# Substitutions in a nanobody against ribosomal protein bS6

The target is small ribosomal subunit protein bS6 from Ignavibacteriota: MKNNHYESVVIINAALEDEHIDSNISRIEEFIKSHNGEIIDIDKWGRKRLAYPISKSKSGYYVIFRFISTRDLIAQLERTYRLDESIIRYLTIVLEPKALEFIAKQALQKKEEEAEKAEIAAQASEEQTTKSTKENTE

The starting binder is a nanobody, numbered sequentially rather than by an antibody scheme: QVQLQESGGGLVEAGGSLRLSCLGSGLPLSNYLMGWFRQAPGKEREFVASILGASGDTNYADSVKGRFTISRDNAKNTVYLQMSSLKPEDTAVYYCAGVDIRRRVVWGQGTQVTVSS

Modelled complex:
């Protein structure tokens, strides 16, 4: 059975205490590990306003699990999500080879934009330093 | 962060074959979405092929389908591009690329492939 790279976005009930939320996150992590999954990253976004209310809740605690596993683990993991009343919503996606072209081109564009901003900022800083030196001689 | 080193480039006659290698260091490429891009003088860097290190699933640009094969050897932490039926239009600097765990892109230095007619 093939291993794939997955991202599982989980929205946890934001009304729960932080300790309870952390316990839920640890339980999901341990589930993945115990079923031969390999955790790459756990990205805690924290409490965010929902785009649409879910079960009368307007806020949720967002966490993203990034891991490598088989499809069998995903089926079992999502079953545990469905049975957990603390989990408001979830979405699991698989990284596909078609994504490389898009991700790489987007990154090149961002690098070009950041380089331009840094050049403009360096020019502005140099002009400000020259101006300050003139004022001090008066 | 992973470092990528390409090798295997060179001069080859049209119709010939060449195998490029991309050696990773720092992190296992099995955790990465890996691939090859190429850039001819005066042109934008274009996608050639990609492979998921974990699954081995691949994707190819239309211009190279049937002629190029991407593969990996996770034990050697290396990704390969087997190029066959080479054309002068394939002349470019070939870059290995990888997407890390936070979707950041790492590039190699590039290796020149020149196909003479």
């Amino acid at each position: 059975m093939k291993n794939n790279h997955y991202e599982s976005v989980v929205i946890i009930n934001a009304a729960l205490e932080d300790e309870h939320i952390d316990s839920n996150i640890s339980r999901i992590e341990e589930f993945i590990k115990s079923h031969n999954g390999e955790i790459i990253d756990i990205d805690k976004w924290g409490r965010k306003r929902l785009a649409y209310p879910i079960s009368k809740s307007k806020s949720g605690y967002y966490v993203i699990f990034r891991f490598i596993s088989t499809r069998d683990l995903i089926a079992q993991l999502e079953r545990t999500y469905r049975l957990d009343e603390s989990i408001i919503r979830y979405l699991t996606i698989v990284l596909e080879p078609k994504a490389l072209e898009f991700i790489a081109k987007q990154a090149l564009q961002k690098k070009e934009e950041e380089a331009e901003k840094a050049e403009i900022a360096a020019q502005a800083s140099e002009e400000q330093t020259t101006k300050s030196t003139k004022e001090n001689t008066e | 962060q992973v470092q990528l080193q390409e090798s295997g480039g060179g001069l080859v006659e049209a119709g010939g074959s060449l195998r490029l290698s991309c050696l990773g260091s720092g992190l296992p490429l099995s955790n990465y979405l890996m691939g090859w891009f190429r850039q001819a003088p005066g042109k934008e860097r274009e996608f050639v092929a990609s492979i998921l290190g974990a699954s081995g699933d691949t994707n190819y640009a239309d211009s190279v389908k049937g002629r190029f094969t991407i593969s990996r050897d996770n034990a050697k932490n290396t990704v390969y591009l087997q190029m066959s039926s080479l054309k002068p239009e394939d002349t470019a600097v070939y870059y290995c690329a990888g997407v890390d765990i936070r979707r950041r892109v790492v590039w190699g230095q590039g290796t020149q492939v020149t196909v003479s007619s």

All structures and outcomes here are computed, and none is confirmed by experiment.

## 1. L33K

The binder bearing L33K is predicted to stick to the target far worse than the parent sequence, meaning the best design so far. In CDR1, L33 rests against the target's L95, P97, A99 and L100. With lysine, the model finds no reliable binding arrangement, probably because this nonpolar patch cannot accommodate a buried charge. L33 stays.

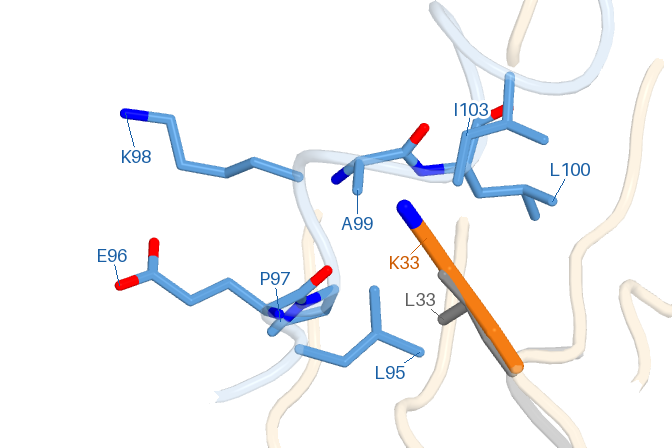
L33K overlaid on the parent's pose near target L95, P97, A99 and L100, with the old side chain gray, the new one orange and target residues blue. In every panel, a dashed line is a polar contact in that particular model; the text follows the consensus of the predictions, so the two can differ.

## 2. S30R

S30R gives a predicted improvement on the parent sequence. In CDR1, S30 only grazes target I68, whereas arginine lies against it, forms a salt bridge with target E38 and makes a backbone hydrogen bond to target H5. Nearby, binder N31 gains contact with target I40, while binder A54 leaves target N3. Arginine's long stem and charged tip seem to suit a hydrophobic residue beside an acid. S30R is carried forward.

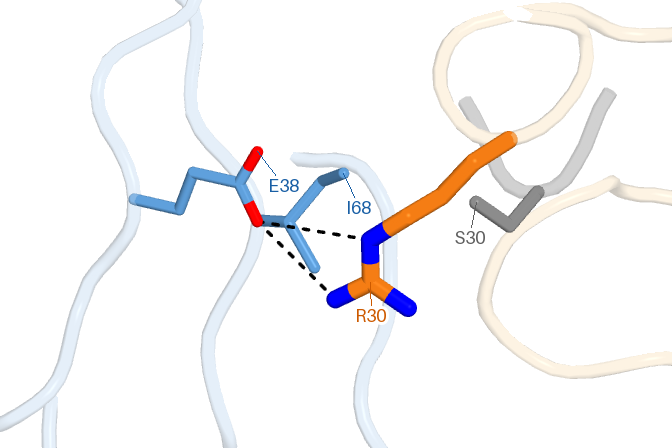
S30R beside target E38 and I68.

## 3. L33K/T58M

Per the model, binding after L33K/T58M falls far below that of the parent sequence. Lysine again replaces the leucine on the target's nonpolar patch, while methionine replaces a CDR2 threonine that just brushes target P97. No dependable complex emerges. L33K alone has a similar effect, so this variant says little about T58M. Neither is kept.

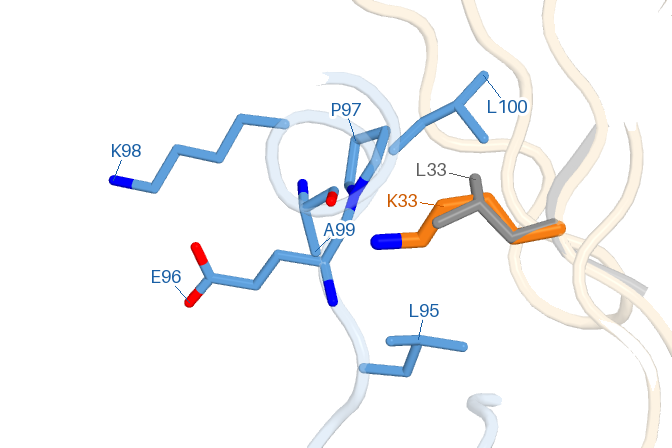
L33K overlaid on the parent's pose near target L95, P97, A99 and L100.

## 4. G53S

The G53S variant shows reduced predicted binding. In CDR2, G53 makes glancing contact with target H5, and serine makes no lasting contact with the target. The contacts do not explain the loss, though the loop may need a backbone shape that glycine adopts more easily. G53 stays.

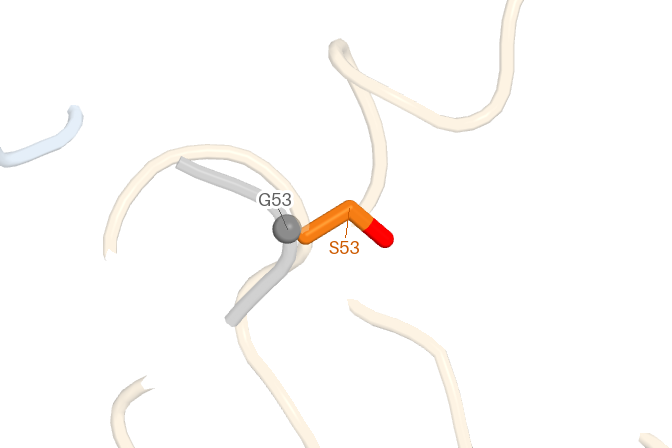
G53S, with no target residue close enough to be drawn.

## 5. D57N

Computationally, the binder carrying D57N compares unfavorably with the parent sequence. In CDR2, D57 forms a salt bridge with target K2 and leans on target P97. Asparagine keeps the proline contact and hydrogen-bonds to target K2 and N4, but binder S55 loses contact with K2 and some CDR3 contacts shift. Neutral hydrogen bonds apparently do not make up for the charge pair. D57 stays.

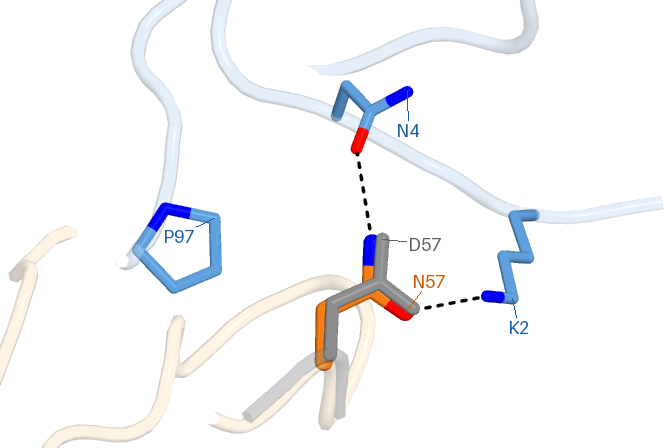
D57N near target K2, N4 and P97.

## 6. A54N

The binder bearing A54N is expected to hold the target less well than the parent sequence. A54, in CDR2, sits against target I68, and asparagine adds contact with target N3. However, binder S55 loses its backbone-to-backbone hydrogen bond with N3, and CDR3 exchanges some contacts. The larger side chain may nudge CDR2 out of position. A54 stays.

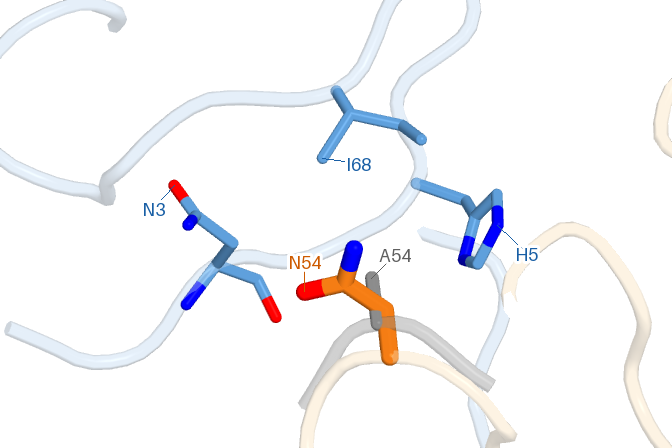
A54N near target N3, H5 and I68.

## 7. D57T

D57T is a predicted step back from the parent sequence. Threonine still touches target P97 but cannot form the salt bridge with target K2. Its CDR2 neighbors loosen too: S55 loses target K2 and the backbone hydrogen bond to target N3, and L52 loses target E96. Together with D57N, this suggests that the negative charge helps anchor the loop. D57 stays.

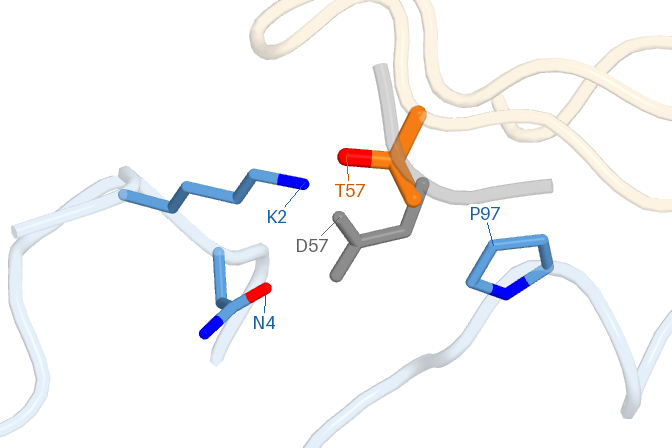
D57T near target K2, N4 and P97.

## 8. G35F

In the model, binding after G35F drops sharply relative to the parent sequence. G35, at the end of CDR1, lies just within reach of target L100. With phenylalanine, the binder has no convincing placement on the target. The ring probably needs more room than the target's helix leaves. G35 stays.

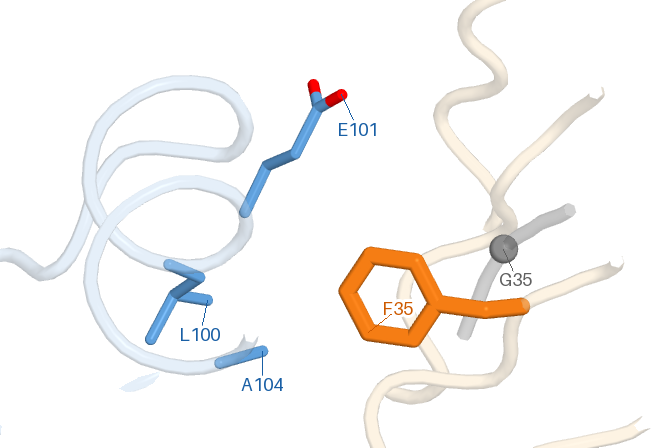
G35F near target L100, E101 and A104.

## 9. A54G/V105P

The A54G/V105P variant shows greatly reduced predicted binding. Glycine at binder position 54 only skims target H5 and I68. In CDR3, V105 touches target I103 and A107, while proline reaches only A107. The binder shifts on the target, losing the backbone hydrogen bonds from its R30 to target H5 and from its S55 to target N3. Both substitutions reduce nonpolar contact and change backbone flexibility, so either could be responsible. Neither is kept.

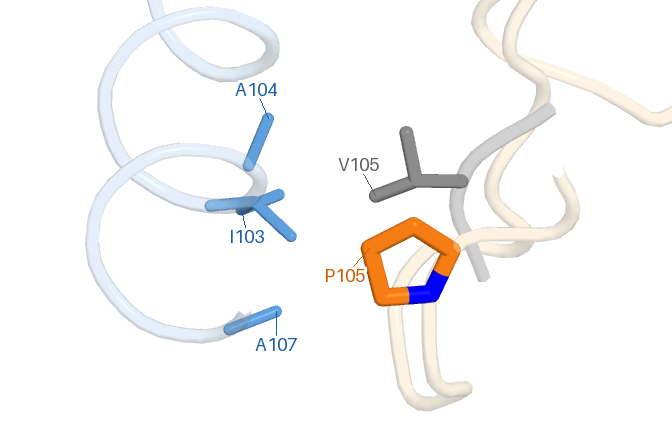
V105P near target I103, A104 and A107.

## 10. S50M

By computation, the binder carrying S50M compares very poorly with the parent sequence. In CDR2, S50 hydrogen-bonds to the backbone of target P97 and nestles against target L100. With methionine, the model cannot settle on a complex. The longer side chain lacks the hydroxyl for that bond and probably crowds the site. S50 stays.

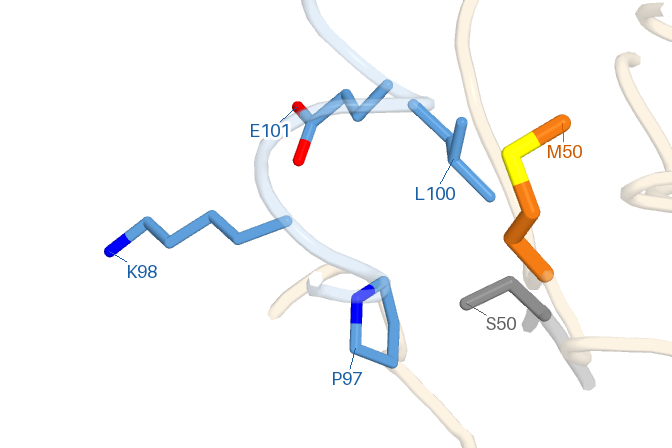
S50M near target P97, K98, L100 and E101.

## 11. D57T/N59T

The binder bearing D57T/N59T is predicted to stick less well than the parent sequence. In CDR2, T59 touches target P97 and K98 just as asparagine does. T57 again lacks the salt bridge with target K2, and binder S55 loses its K2 contact. Since D57T is unfavorable alone, it may account for the decline, leaving the effect of N59T uncertain. Neither is kept.

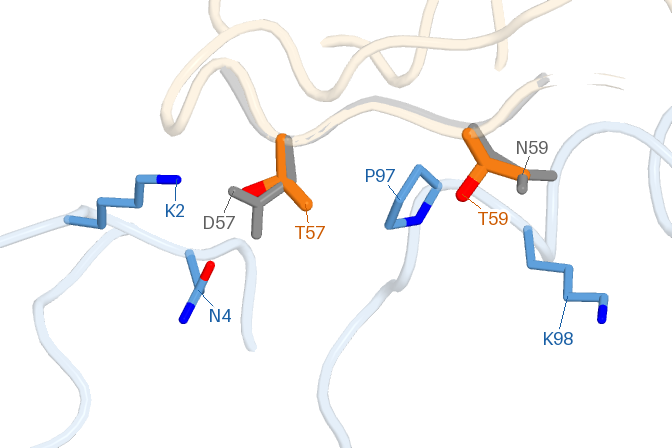
D57T/N59T near target K2, N4, P97 and K98.

## 12. R30E/A54G

R30E/A54G is a large predicted regression from the parent sequence. Binder R30's salt bridge with target E38 and backbone hydrogen bond to target H5 disappear. Both new residues lose contact with target I68 and merely graze H5. Placing an acid near E38 is a plausible cause, but A54G appears in another strongly unfavorable pair, and neither substitution is tested alone. The parent sequence stands.

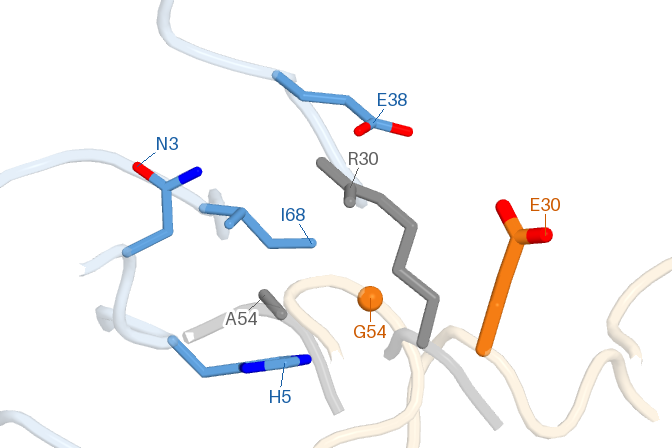
R30E/A54G near target N3, H5, E38 and I68.

## 13. G35P

According to the model, binding after G35P moves far below that of the parent sequence. Proline replaces the glycine beside target L100, and no credible complex is found. It adds bulk and removes a backbone hydrogen-bond donor, which could disturb the binder's own strand. Together with G35F, this suggests little tolerance for a ring here. G35 stays.

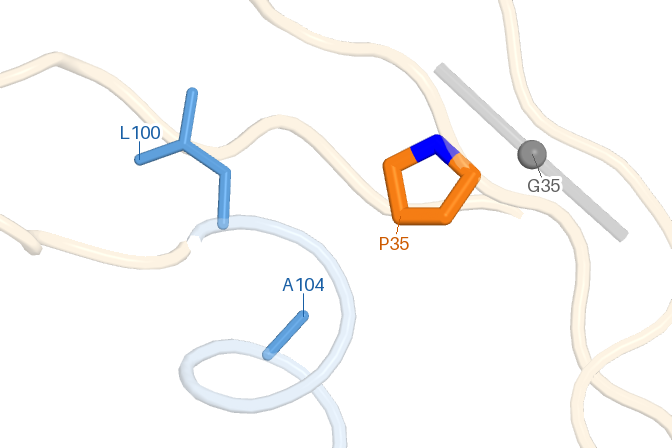
G35P near target L100 and A104.

## 14. I101F

The I101F variant shows improved predicted binding. In CDR3, I101 contacts target I40 and D41 and makes a backbone hydrogen bond to target R66. Phenylalanine keeps that bond and the I40 contact but lies against R66 instead of D41, and binder R103 gains contact with target I103. An aromatic ring plausibly suits an arginine neighbor better than isoleucine does. I101F is carried forward.

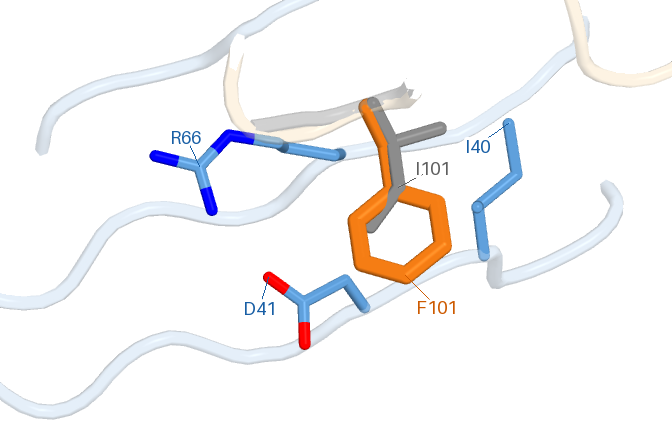
I101F near target I40, D41 and R66.

## 15. N31Y/D100K

Computationally, the binder carrying N31Y/D100K compares favorably with the parent sequence. In CDR1, N31 touches target I40, whereas tyrosine spreads across target E38, I40 and I68 and hydrogen-bonds to E38. In CDR3, D100 has no persistent target contact, whereas lysine lies along I40 and forms a salt bridge with target D41.

Elsewhere, binder A54 gains a backbone hydrogen bond to target H5, and binder F101 moves from I40 to target Y6. Both new side chains appear to suit this mixed acidic and hydrophobic surface, but their contributions cannot be separated. Both are kept.

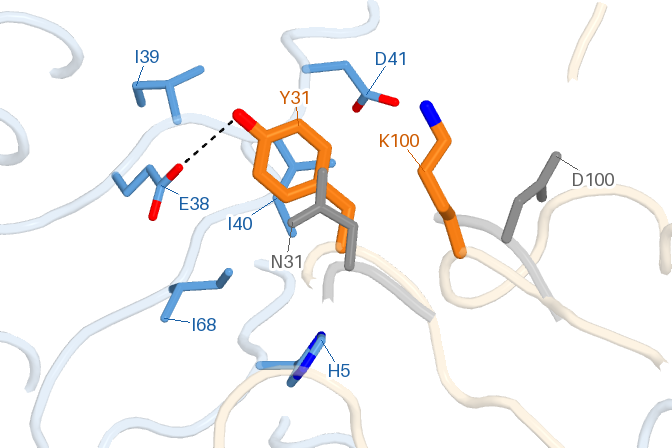
N31Y/D100K near target H5, E38, I40, D41 and I68.

## The resulting design

The best design carries S30R/N31Y/D100K/I101F and is predicted, with a confidently modelled interface, to bind far better than the starting nanobody: QVQLQESGGGLVEAGGSLRLSCLGSGLPLRYYLMGWFRQAPGKEREFVASILGASGDTNYADSVKGRFTISRDNAKNTVYLQMSSLKPEDTAVYYCAGVKFRRRVVWGQGTQVTVSS

In this complex, binder F101 lies among target H5, Y6, E7, I93, V94 and L95, so its earlier contacts may not be the whole reason for its benefit. Binder R102 and R103 have also exchanged partners since the start: R102 now pairs with target E7, and R103 with target D41 and D43.

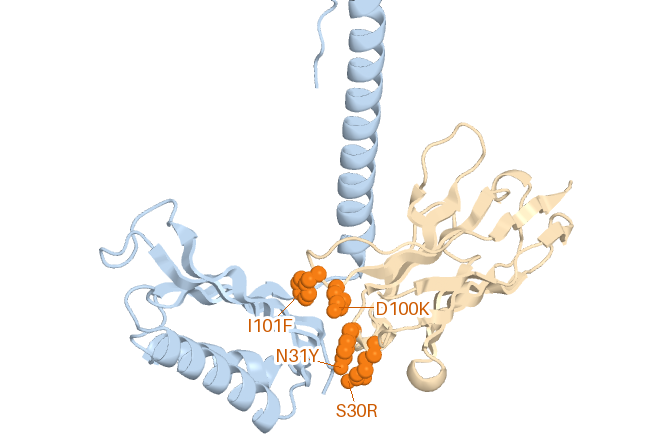
The whole final complex, with the target pale blue, the binder pale orange and side chains that differ from the start as orange spheres.

## What the target wants from a binder

On the target's strands, around E38, I40, D41 and I68, the predictions favor side chains that combine nonpolar surface with a positive charge or hydrogen-bond donor. Arginine at binder position 30 does this, as does the pair of Y31 and K100. An aromatic ring is favored at binder position 101.

Along the target's stretch from L95 to L108, the predictions favor a close, largely hydrophobic fit. Binder L33 covers the nonpolar patch, G35 leaves room, and S50 supplies a small hydrogen-bond donor. Binder F37, L52, V99, V105 and W107 extend this surface, though none is varied alone. Near the target's N-terminus, the preference is for an acid at binder position 57, facing target K2, with G53 and A54 kept small.

The clearest things to avoid are lysine at binder position 33, a ring at 35 and methionine at 50, followed by loss of the charge at 57. R30E, A54G and V105P also warrant caution, although the predictions count against them only in combinations.